Target, a nuclear transport factor 2 family protein from Parvularcula marina: MPMFKSLFMSVATICAMPVDREADEEKIATIKSEVWPSLYRNQDVEGLGEFLAPSFVNLGPDGSAESREQSLAWVASHEWNPENFTYSIERFDWFSDDLVLVSGKGRSDRTDETGEPCRHEYFSSNLLRRTPETDLGWQALNSHVSGIGCEPEDRDH

Starting design, an 84-residue minibinder: HRRRDDDDDKDADRRDLFRLARQVIKEVRRDGGSDSDMKKAFRKFVAAGNEYRKKNGTDDDLIDRLIRAVYRVLQKFDDGQDRF

Folding the sequences together gives this model.
């Protein structure tokens, strides 16, 4: 009977597992708060290359647009290690079971324009696509970053 | 004596601030820039600026303009760290 149970579980895995939206969102939160930061921190060009879709564009807060290849070149040549970095997702906007816009805030410890410590905050959004063939199961189609600065409540005197 | 020594110290402190500002710009322009190296150079500049203000007052227009210029450079570098 172990062969029958094993075959049944294999078929169920392949053919008809329902989309688990909560599991997908937990995985995406891990990508945003742990994996994507680690790809940059470790200068993991190969891992980042698998995660970024061929059409990937990074739209920066200065109005810049970087291709996938430019983002890979950047991570290969720059140390990225903001102090006490965190990312929190504020919303998921699902367009299908396999396509989601994720929006949230990144935070790190920086120095403000007057030389004082601050908790820097930025906004970003990412269009993510399910890619079962990749190790993470998801690829990023874009990154759009805006809303940069030290928030007043972080510096309220 | 002490007045002359004070003026010499102030001029030396100004030169140190400009040297540290150049170090910040060097780190920002370096190929393969490092967030930790840039932050280290910036902290040295801020510490020296705070000490200067403590010793010499806060109405030195040249130093204030230097501080604002360095902070604008750092803002542009920091914006490049916000990537996802």

The site included a largely aromatic pocket around target W36, P37, Y40 and W80, and loops near E79 and R110. The binder's tail entered the pocket while its second and third helices met the loops. All structures and binding effects here were model predictions, and experiments might show otherwise.

## Candidate 1: K39M, D78N, F84D

These replacements were predicted to be tolerated, leaving the baseline unchanged. Binder F84 had packed against the pocket's rings, whereas aspartate formed a salt bridge with target K32 and hydrogen bonds to S124, N126 and S143, perhaps offsetting the lost packing. Binder M39 reached target T111, and N78 still lay against target R110.

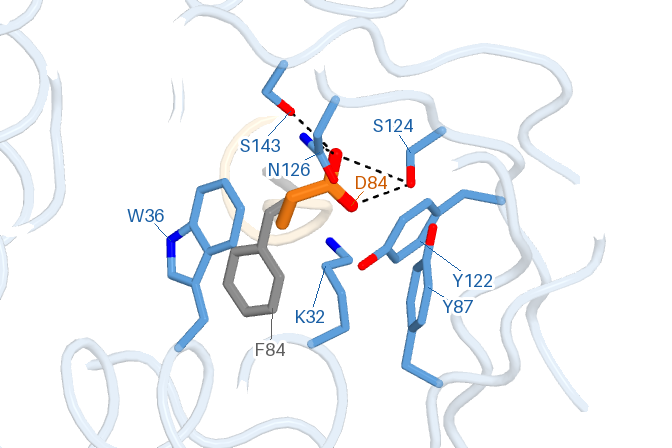
F84D is shown near target K32, W36 and S124, with the old side chain gray, the new one orange and target residues blue. Only one of the repeated predictions is pictured each time, with dashes for its possible hydrogen bonds; some don't hold up in repeat predictions, and the text doesn't count them.

## Candidate 2: D35I, R43M, Y71W

This candidate ranked level with the baseline and was not kept. Binder M43 gave up arginine's salt bridge with target E83. Possibly in compensation, I35 packed against target E79, and W71 added a hydrogen bond to the target's T111 backbone.

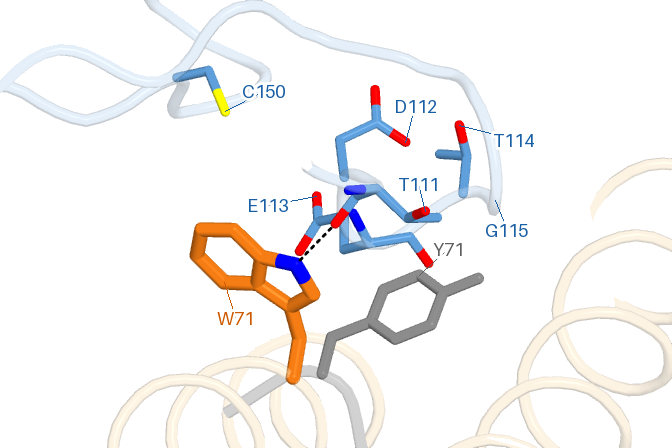
Y71W is shown with target T111, D112 and E113.

## Candidate 3: D82N

D82N was computed to be neutral, and the baseline stood. The amide lost the salt bridge with target R110 but preserved the hydrogen bond to H120 and packing against Y122, suggesting that this tail position did not need its charge.

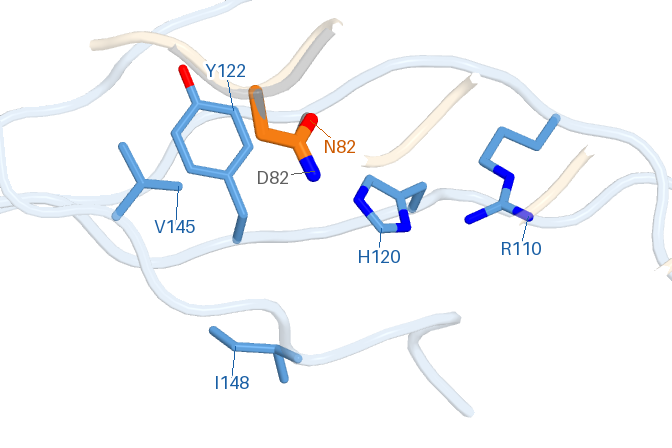
D82N is shown with target R110, H120 and Y122.

## Candidate 4: D78Q

D78Q outperformed the baseline in silico and replaced it. In helix 3, aspartate had simply rested against target R110. Glutamine kept that contact, added a hydrogen bond from its own backbone, and reached the target's T111 backbone. Binder L74 and Q75 also engaged this loop. Reach plausibly mattered, since the shorter asparagine in candidate 1 had only packed there.

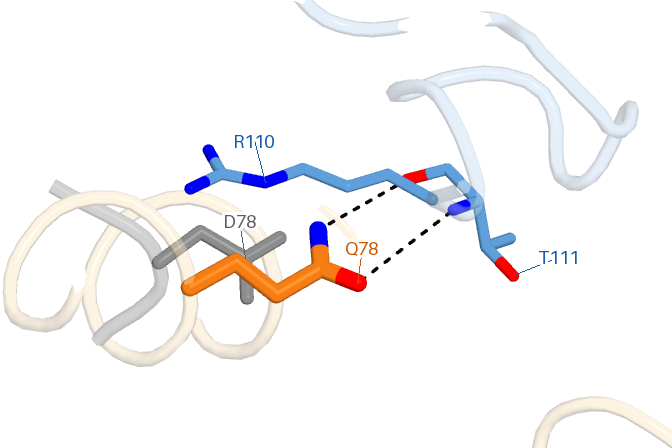
D78Q is shown with target R110 and T111.

## Candidate 5: D79P

D79P was predicted to be damaging and was dropped. Binder D79 had formed a salt bridge with target R110, and the variant could not be placed reliably. Proline removed both the charge and a backbone NH, so it may also have distorted helix 3.

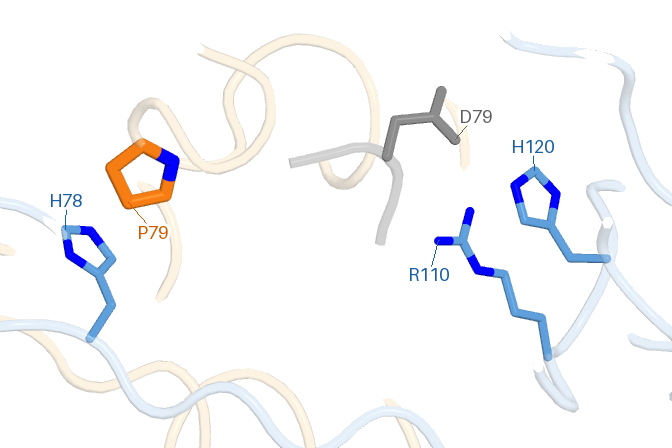
D79P is laid onto the earlier pose, near target H78, R110 and H120.

## Candidate 6: F84I

F84I was computed to be favorable and became the baseline. Isoleucine retained packing against target W36, P37, Y40 and W80, and its backbone still bonded to Y122 and S124, though no longer to K32. Helix 2 gained hydrogen bonds to target E79 and G115. The compact, branched side chain may have let the binder seat better.

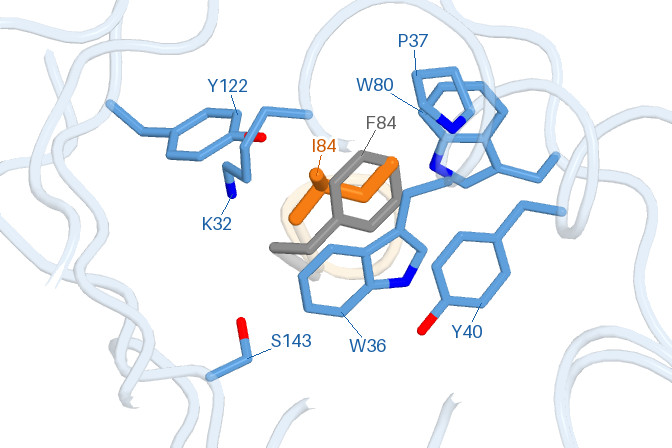
F84I is shown among target W36, P37, Y40 and W80.

## Candidate 7: S34D, N50D, Q81E

These acidic replacements were predicted to be tolerated but were not adopted. Binder E81 reproduced glutamine's contacts with target W80 and N81, D34 touched target N81, and D50 let go of target G115. The pose shifted, trading some contacts at target E79 for a salt bridge between binder K39 and target E83.

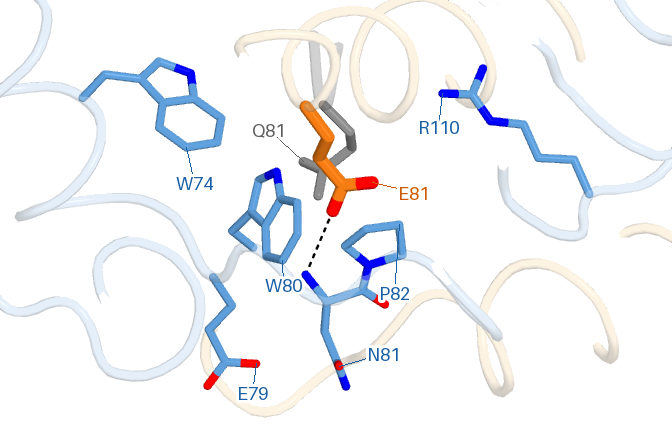
Q81E is shown with target W74, W80 and N81.

## Candidate 8: I84L

I84L ranked alongside the baseline, which stayed. Leucine packed against target F85 instead of W80 and preserved the other pocket contacts, suggesting that either branching pattern fitted.

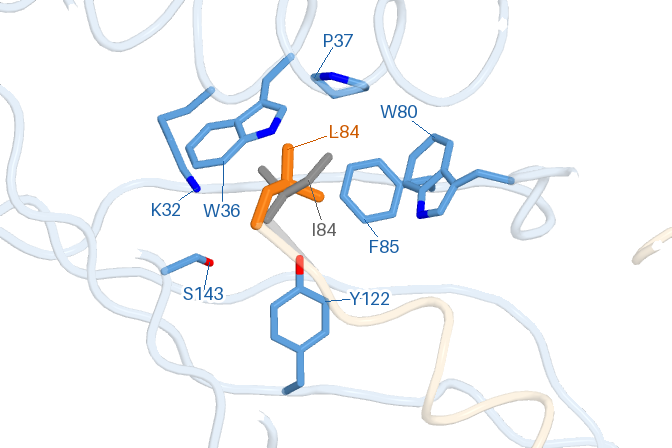
I84L is shown with target W36, W80 and F85.

## Candidate 9: V46E, R83D, I84D

This combination was predicted to be severely damaging, gave no dependable pose and was discarded. Binder V46 had packed against target T111 and G115, R83 had paired with target E66 while lying against Y40 and W74, and I84 had filled the pocket. An acid facing E66 probably caused repulsion, though no replacement was isolated. Aspartate at 84 had been tolerated in candidate 1.

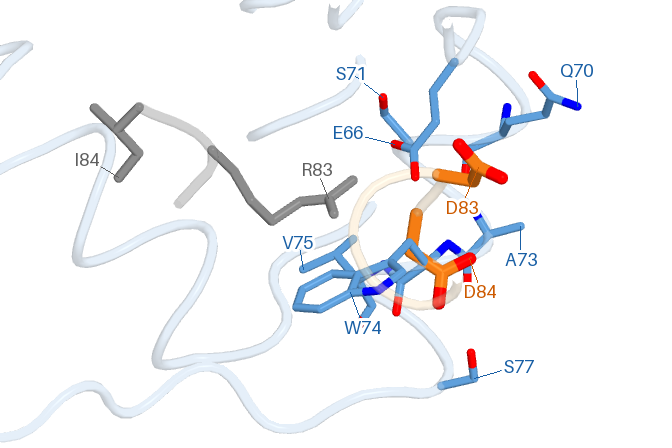
I84D and R83D are laid onto the earlier pose, with target E66, S71 and W74.

## Candidate 10: F42Y, G49A, F77V

This candidate ranked higher and became the baseline. Binder F42 had by then lacked a stable target contact, whereas tyrosine packed against target T111 and hydrogen-bonded to the D112 backbone, as its added hydroxyl would allow. Positions 49 and 77 stayed off the interface but could have affected helix stability or packing, so the credit remained shared.

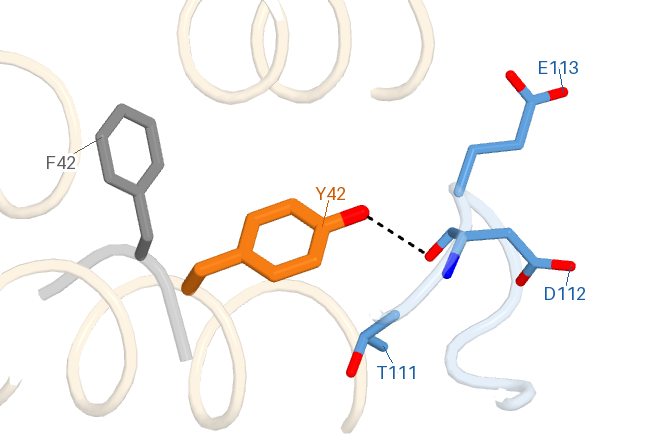
F42Y is shown with target T111, D112 and E113.

## Candidate 11: N50F, Q81L, R83K

These replacements underperformed badly in silico and were set aside. Binder F50 and L81 lost the amides' hydrogen bonds to the backbone of target T114 and E79, respectively. K83 preserved the salt bridge with target E66 and the aromatic packing. Lost polar contacts may have contributed, but the causes were not separated.

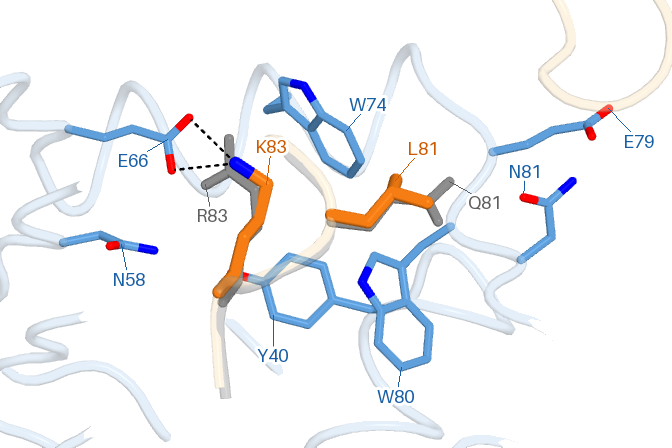
R83K and Q81L are shown with target Y40, E66, W74 and W80.

## Candidate 12: I67M, Q75M, I84M

The methionines were computed to be unfavorable and were not kept. Binder positions 67 and 75 lost their glancing contacts with target E113 and R110. M84 still filled the pocket, but its backbone bonded to target K32 instead of Y122. Greater flexibility was one possible cost.

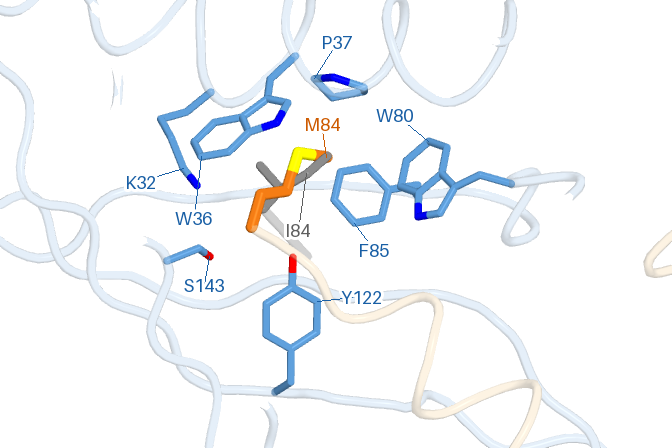
I84M is shown with target K32, W36 and Y122.

## Candidate 13: D9E, K39R, G80S

This set was predicted to be advantageous and became the baseline. Binder R39 repeated lysine's salt bridge with target E83 and hydrogen bond to the N81 backbone. S80, like glycine, only brushed target W74, and E9 stayed off the interface. The contacts did not explain the gain.

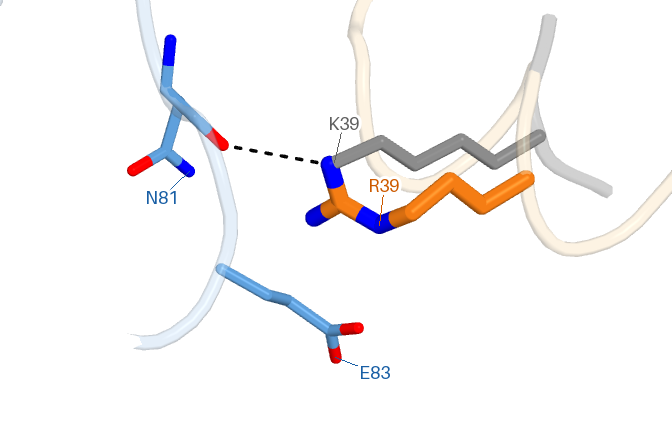
K39R is shown with target N81 and E83.

## Candidate 14: Y42W, N50T, D82E

This candidate ranked far lower, and the baseline held. Binder W42 packed against target E113 but lost tyrosine's contacts with T111 and D112, while T50 lost the bond to the target's T114 backbone. E82 kept aspartate's partners, making the helix 2 replacements the likelier, though unproven, cause.

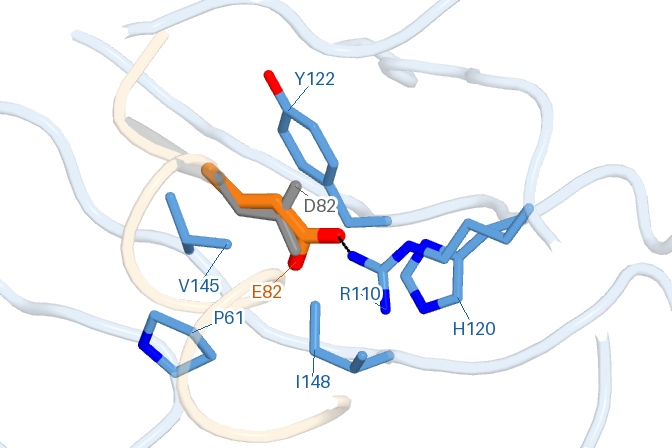
D82E is shown with target R110, H120 and Y122.

## Candidate 15: A12I

A12I underperformed in silico and was rejected. Neither residue at this helix 1 position contacted the target, yet binder D35 lost its hold on target E79 while Y42 gained contacts with target E113. The added bulk may have acted indirectly through the binder's fold.

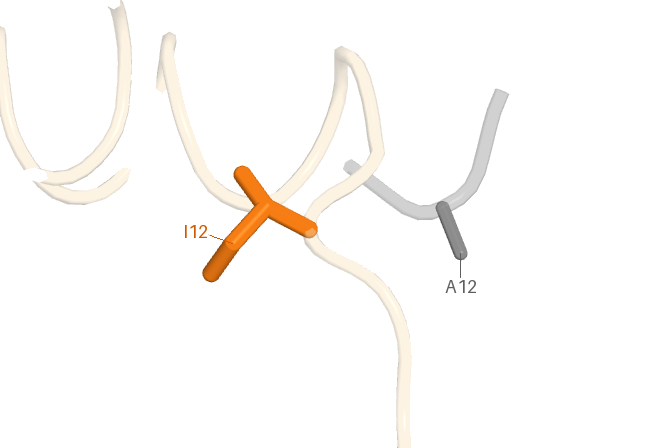
A12I is shown with the old binder laid onto the new pose and no target residue close enough to draw.

## The final design

Candidate 13 was the overall best, ranking far above the start with a confidently predicted interface: HRRRDDDDEKDADRRDLFRLARQVIKEVRRDGGSDSDMRKAYRKFVAAANEYRKKNGTDDDLIDRLIRAVYRVLQKVQDSQDRI

It carried D9E, K39R, F42Y, G49A, F77V, D78Q, G80S and F84I.

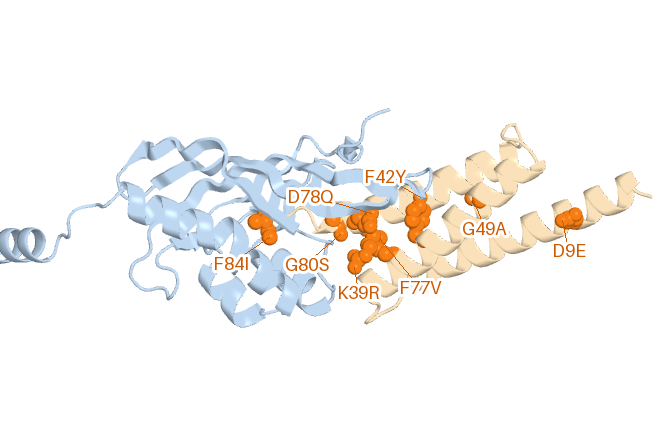
The final complex is shown with the target pale blue, the binder pale orange and changed side chains as orange spheres.

The predictions favored isoleucine or leucine at binder position 84 for the aromatic pocket, and glutamine at 78 against the target's R110 loop. Beside them, the best design held arginine at 83 facing target E66, aspartate at 79 facing target R110, and a hydrogen-bonding residue at 82 for target H120, where charge appeared optional.

With less certainty, they favored a positive residue at binder 39 for target E83, and tyrosine at 42, asparagine at 50 and glutamine at 81 to bond with the target's loop backbones. They argued against proline at 79, isoleucine at 12, and combinations that reversed the charge at 83 or stripped several of those backbone bonds at once.